The starting design was a nanobody (VHH) of 118 residues, modelled with all three CDRs against a largely helical face of its target, a VapC family toxin of a type II toxin-antitoxin system from a Candidatus Pacearchaeota archaeon.

Target sequence: MEDSVCLDTDILIDLLRNKQEVVKWINENQEKVTLATTIINVFELYCGIYNYEFPEKKIEAVEELLSTLIILDLSLDIVQNASKEYGKLRKEGQLIGNEDLLIGATAFSAGFVLKTNNKKHFERIKGLKLI

Starting design: QVQLVESGGGLVQPGGSLRLSCVDSRSLEGVLGSNWYRQAPGKERELVAALKIGNRKKYADSVKGRFTISRDNAKNTVYLQMRDLKPEDTAVYYCNLFYFDEDEDEPWGQGTQVTVSS

All structures and binding effects described here were computed, not measured. Residues are numbered sequentially along each chain, not by an antibody scheme.

Binder Leu32 (CDR1), Ile53 (CDR2) and Phe100 (CDR3) gathered around target Leu16, on a hydrophobic patch that included Leu15, Ile49, Ala61, Val62 and Leu65. Nearby, binder Arg56 and Asp101 formed salt bridges with target Glu64 and Arg17, respectively. Each design mutated the best sequence so far, called the parent sequence, and was compared with it.

The first mutation was Gly30→Arg in CDR1, where the glycine grazed target Arg17. On this prediction, it would make binding weaker. No reliable pose emerged, but a long cation beside Arg17 may have been repelled, or the loop may have needed glycine's flexibility.

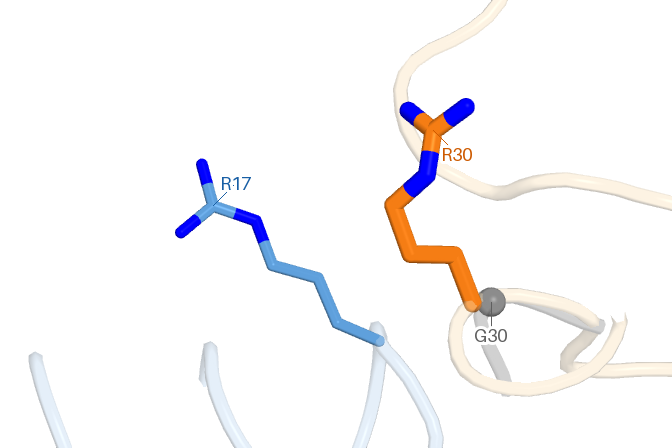
Gly30→Arg beside target Arg17, with the old side chain gray, the new one orange and target residues blue, as in all close-ups. The close-ups each come from a single predicted structure, whose polar contacts are dashed; the text goes by what most predictions agree on, which may be fewer bonds.

Leu32→Pro/Glu102→Ile replaced the CDR1 leucine resting on target Leu16 and a CDR3 glutamate whose backbone hydrogen-bonded to target Lys58. With both introduced, the computed verdict for binding was impairment. The complex could not be modelled with confidence. Proline may have distorted CDR1, or losing an acid near Lys58 may have mattered; the effects were not separated.

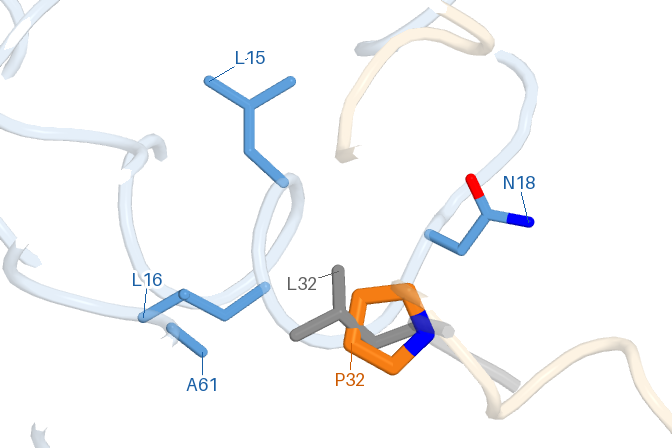
Leu32→Pro with target Leu15, Leu16, Asn18 and Ala61.

Glu29→Met changed a CDR1 residue that only brushed target Arg17, Asn18 and Lys19. Should it be adopted, the target was predicted to be held far more weakly. No dependable pose was found. Such light contacts explained little, though the acid may have complemented this basic loop from a distance.

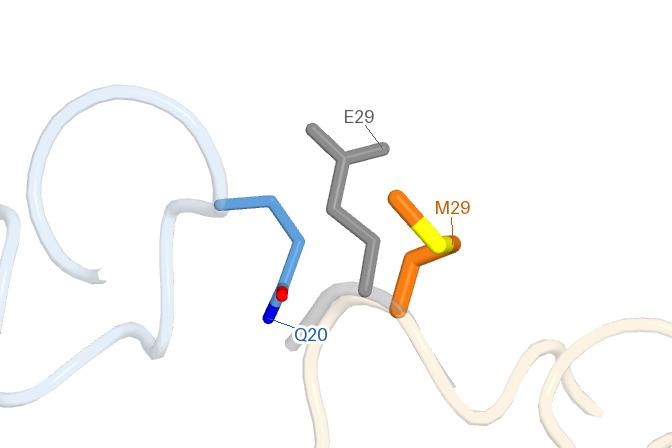
Glu29→Met near target Gln20.

Leu32→Thr/Ile53→Val shortened two side chains: the leucine against target Leu16, and the CDR2 isoleucine against target Leu15, Leu16, Glu64 and Leu65. On this prediction, the pair would make binding stronger, and it became the parent sequence. Thr32 hydrogen-bonded to the backbone of Leu16, while Val53 kept the isoleucine's partners and added Ala61. Binder Val31 lost its backbone hydrogen bond to target Asn18, and binder Phe100 its contact with Ala61. Smaller residues may have seated better on the patch, but neither mutation could be credited alone.

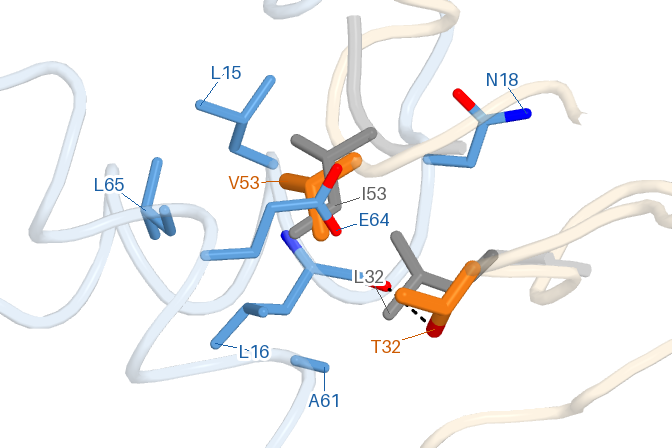
Leu32→Thr/Ile53→Val with target Leu15, Leu16, Asn18, Ala61, Glu64 and Leu65.

Lys52→Tyr/Asp105→Gln altered a CDR2 lysine lying against target Glu64 and a CDR3 aspartate salt-bridged to target Lys57. The computed verdict for binding was impairment. Tyr52 lay against Ala61 and Glu64, and Gln105 just reached target Phe54. Despite some new contacts elsewhere, binder Val53 lost its packing with Glu64 and Leu65, and binder Phe100 with Ile49, suggesting a shift off the hydrophobic patch.

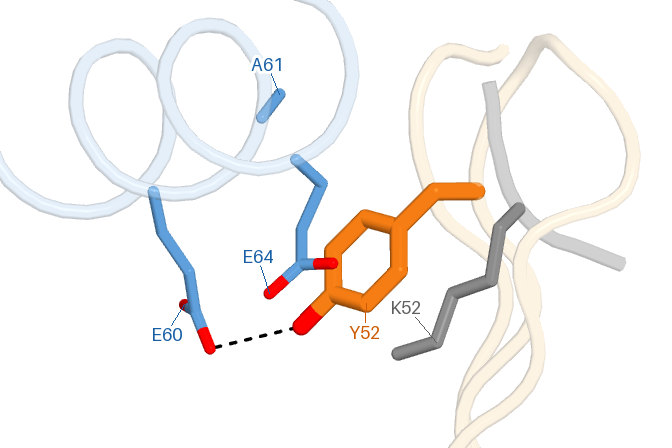
Lys52→Tyr with target Glu60, Ala61 and Glu64.

Asn55→Gly/Phe100→Lys removed a CDR2 side chain skimming target Asn18 and Val23, along with the CDR3 ring nestled among target Leu16, Ile49 and Lys58. With these adopted, the target was expected to be held far more weakly. No credible pose was obtained. A positive charge in a hydrophobic site beside Lys58 was the likelier cause, although the glycine could have contributed.

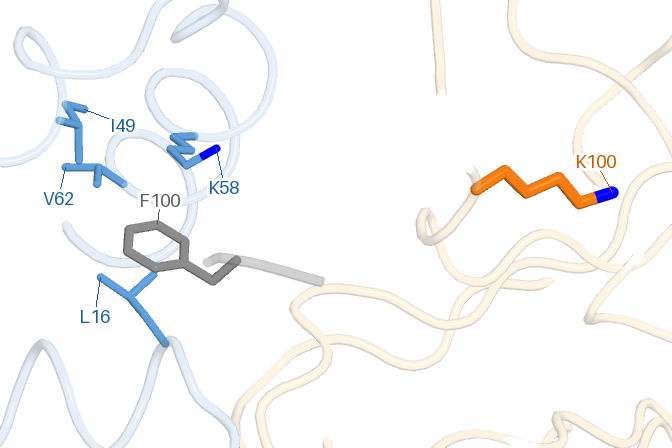
Phe100→Lys, laid onto the parent's pose, with target Leu16, Ile49, Lys58 and Val62.

Thr32→Trp exchanged the threonine that hydrogen-bonded to the backbone of target Leu16. On this prediction, it would make binding far weaker. The binder could not be placed reliably. Tryptophan lacked the hydroxyl and was probably too bulky for a site that had accommodated leucine and threonine.

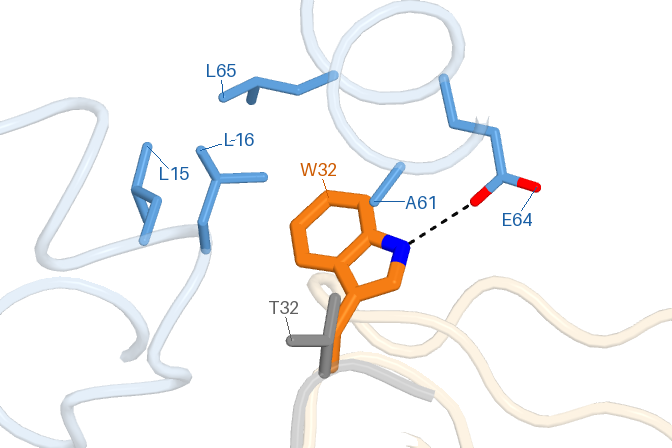
Thr32→Trp with target Leu15, Leu16, Ala61, Glu64 and Leu65.

Asp103→Gln neutralized a CDR3 residue that lay against target Tyr52 and Glu53, close to the latter's like charge, and hydrogen-bonded to the backbone of Glu53 and Phe54. The computed verdict for binding was essentially no change, and the parent sequence was kept. Gln103 retained only the Tyr52 contact. Relief of repulsion may have offset the lost hydrogen bonds.

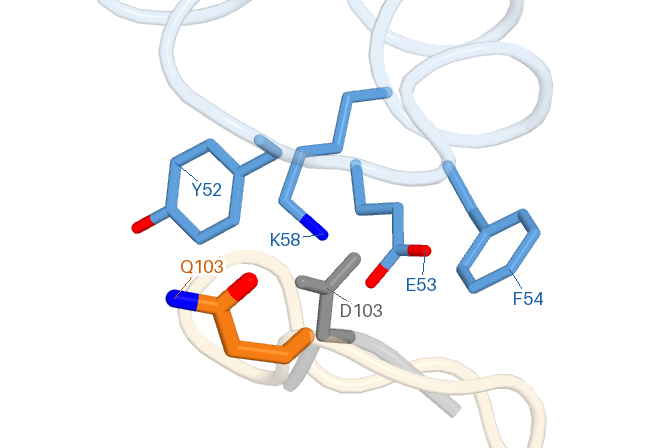
Asp103→Gln with target Tyr52, Glu53, Phe54 and Lys58.

Val53→Thr put a hydroxyl in place of a methyl on the valine that contacted target Leu15, Leu16, Ala61, Glu64 and Leu65. Should it be adopted, the target was predicted to be held more weakly. Thr53 kept only Leu15 and Leu65. Since the two residues are nearly the same shape, polarity was probably what suited this patch poorly.

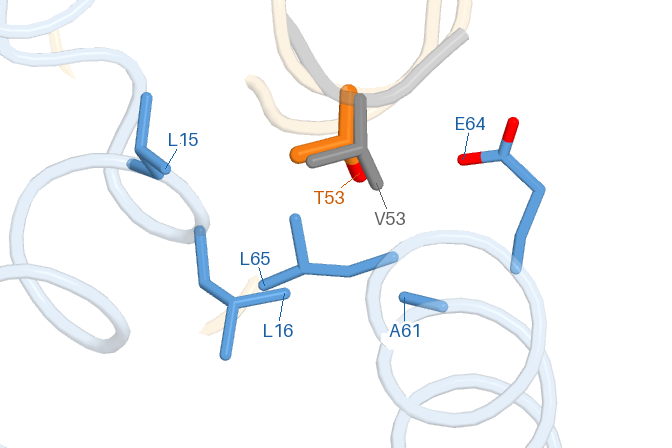
Val53→Thr with target Leu15, Leu16, Ala61, Glu64 and Leu65.

Asp105→Leu replaced the aspartate paired with target Lys57. On this prediction, binding would be about the same, so the parent sequence stood. Leu105 made only glancing contact with Lys57, and binder Val53 lost its packing with target Leu15. The salt bridge apparently contributed little, which also pointed to Lys52→Tyr as the likelier cause of that earlier pair's decline.

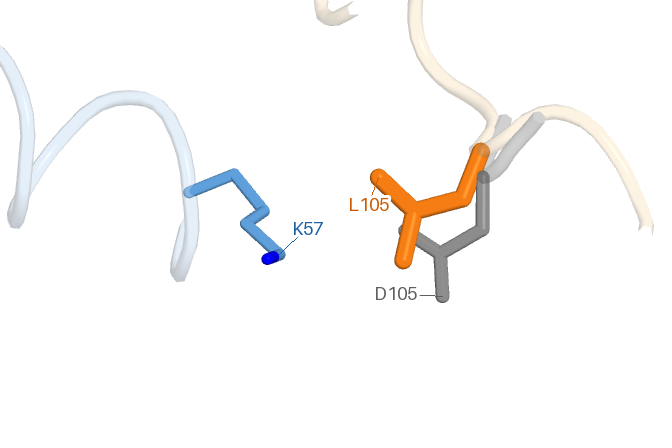
Asp105→Leu beside target Lys57.

Val53→Asp introduced a charge where the valine met the target's leucines, Ala61 and Glu64. The computed verdict for binding was severe impairment. No trustworthy pose resulted. Burying a carboxylate among leucines and next to another acid would be costly, consistent with the milder penalty for threonine.

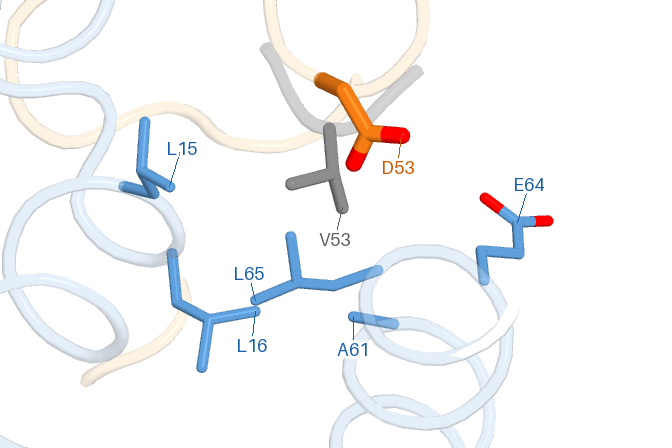
Val53→Asp with target Leu15, Leu16, Ala61, Glu64 and Leu65.

Phe100→Trp enlarged the CDR3 ring that sat against target Leu16, Ile49 and Lys58. With it adopted, the target was predicted to be held more tightly, and this design became the parent sequence. Trp100 kept those contacts and the backbone hydrogen bond to Lys58, while also reaching Arg17 and Val62. Binder Asn55 gained a hydrogen bond to target Asn18; binder Asp101 stopped packing against Arg17 but kept its salt bridge. The larger ring probably filled the site more completely.

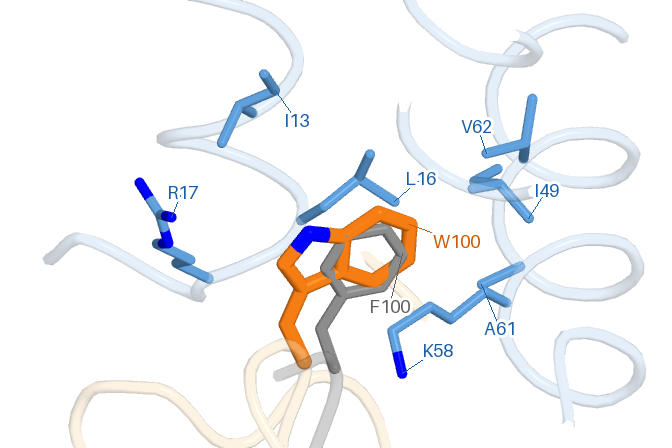
Phe100→Trp with target Ile13, Leu16, Arg17, Ile49, Lys58, Ala61 and Val62.

Glu29→Ser/Asp101→Ser removed two acids, one at the fringe of the target stretch from Arg17 to Gln20, the other salt-bridged to Arg17. On this prediction, the pair would make binding far weaker. Ser29 faintly contacted Arg17 and Asn18, and Ser101 offered Arg17 only a hydrogen bond. Hydrogen bonds from binder Gly30 to Arg17, Val53 to Glu64 and Asn55 to Asn18 disappeared. Lost charge complementarity was a plausible cause, in line with Glu29→Met, but Asp101's share was not isolated.

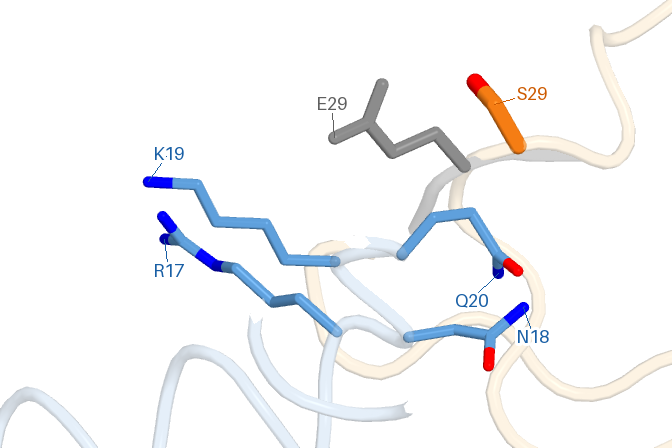
Glu29→Ser with target Arg17, Asn18, Lys19 and Gln20.

Gly33→Tyr added a side chain at a CDR1 position with no consistent target contact. The computed verdict for binding was improvement, making this the parent sequence. Tyr33 lay against target Ala61 and Glu64 and hydrogen-bonded to the glutamate, although binder Thr32 lost packing with Leu16. The ring seemingly covered unused helix surface while its hydroxyl found a polar partner.

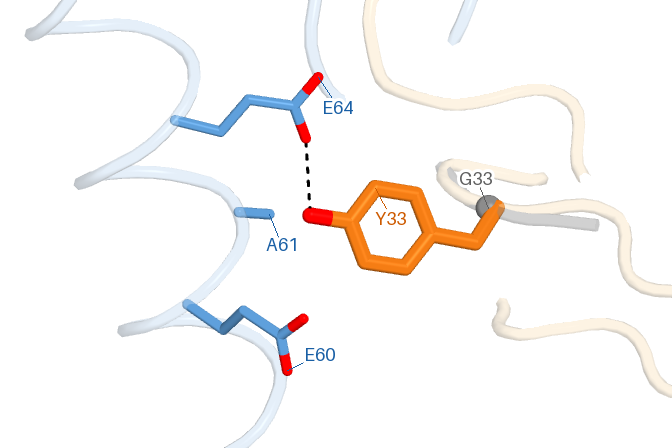
Gly33→Tyr with target Glu60, Ala61 and Glu64.

Gly54→Pro changed a CDR2 glycine in slight contact with target Leu15, Val23 and Asn27. Should it be adopted, the target was expected to be held far more weakly. Pro54 met target Ile26, but binder Val53 lost its packing with Ala61 and Glu64, and Tyr33 its hydrogen bond to Glu64. Proline's constrained backbone probably reshaped the loop and displaced these residues.

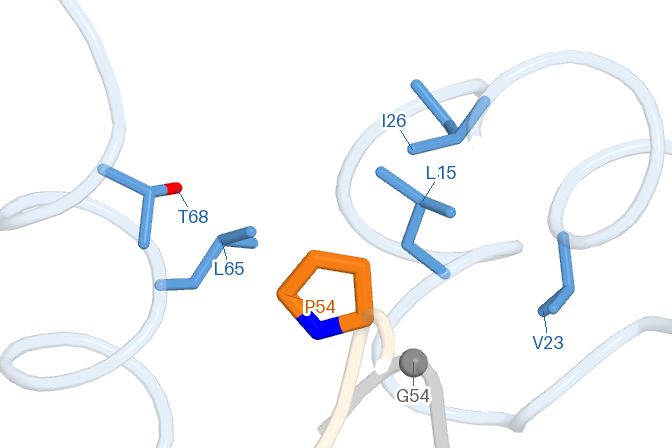
Gly54→Pro with target Leu15, Val23, Ile26, Leu65 and Thr68.

The best design overall carried Leu32→Thr/Gly33→Tyr/Ile53→Val/Phe100→Trp. It was predicted to bind far better than the starting design, with moderate confidence in the modelled interface.

Final design: QVQLVESGGGLVQPGGSLRLSCVDSRSLEGVTYSNWYRQAPGKERELVAALKVGNRKKYADSVKGRFTISRDNAKNTVYLQMRDLKPEDTAVYYCNLFYWDEDEDEPWGQGTQVTVSS

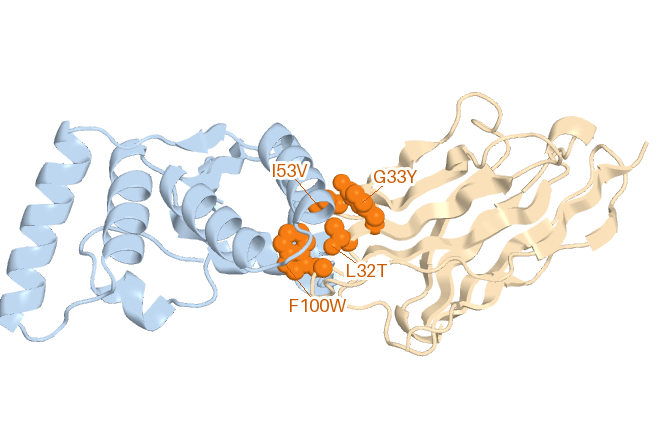
The whole final complex, with the target pale blue, the binder pale orange and side chains that differ from the start as orange spheres.

Overall, the predictions favored close coverage of the target's hydrophobic patch: a small nonpolar side chain at binder position 53 against Leu15, Leu16, Ala61 and Leu65, and a large aromatic at 100 among Leu16, Ile49 and Lys58. They favored tyrosine at 33 reaching target Glu64, and threonine at 32, in combination with Val53, bonding to the Leu16 backbone. Around the rim, they supported keeping binder Glu29 and Asp101 near target Arg17 and, less certainly, Lys52 beside Glu64, where Arg56 also paired. Binder positions 103 and 105 tolerated the neutral replacements tried. The predictions argued against polarity or charge at 53, bulk at 32, replacing Gly30 with arginine or Gly54 with proline, and, from paired mutations only, lysine at 100 or proline at 32.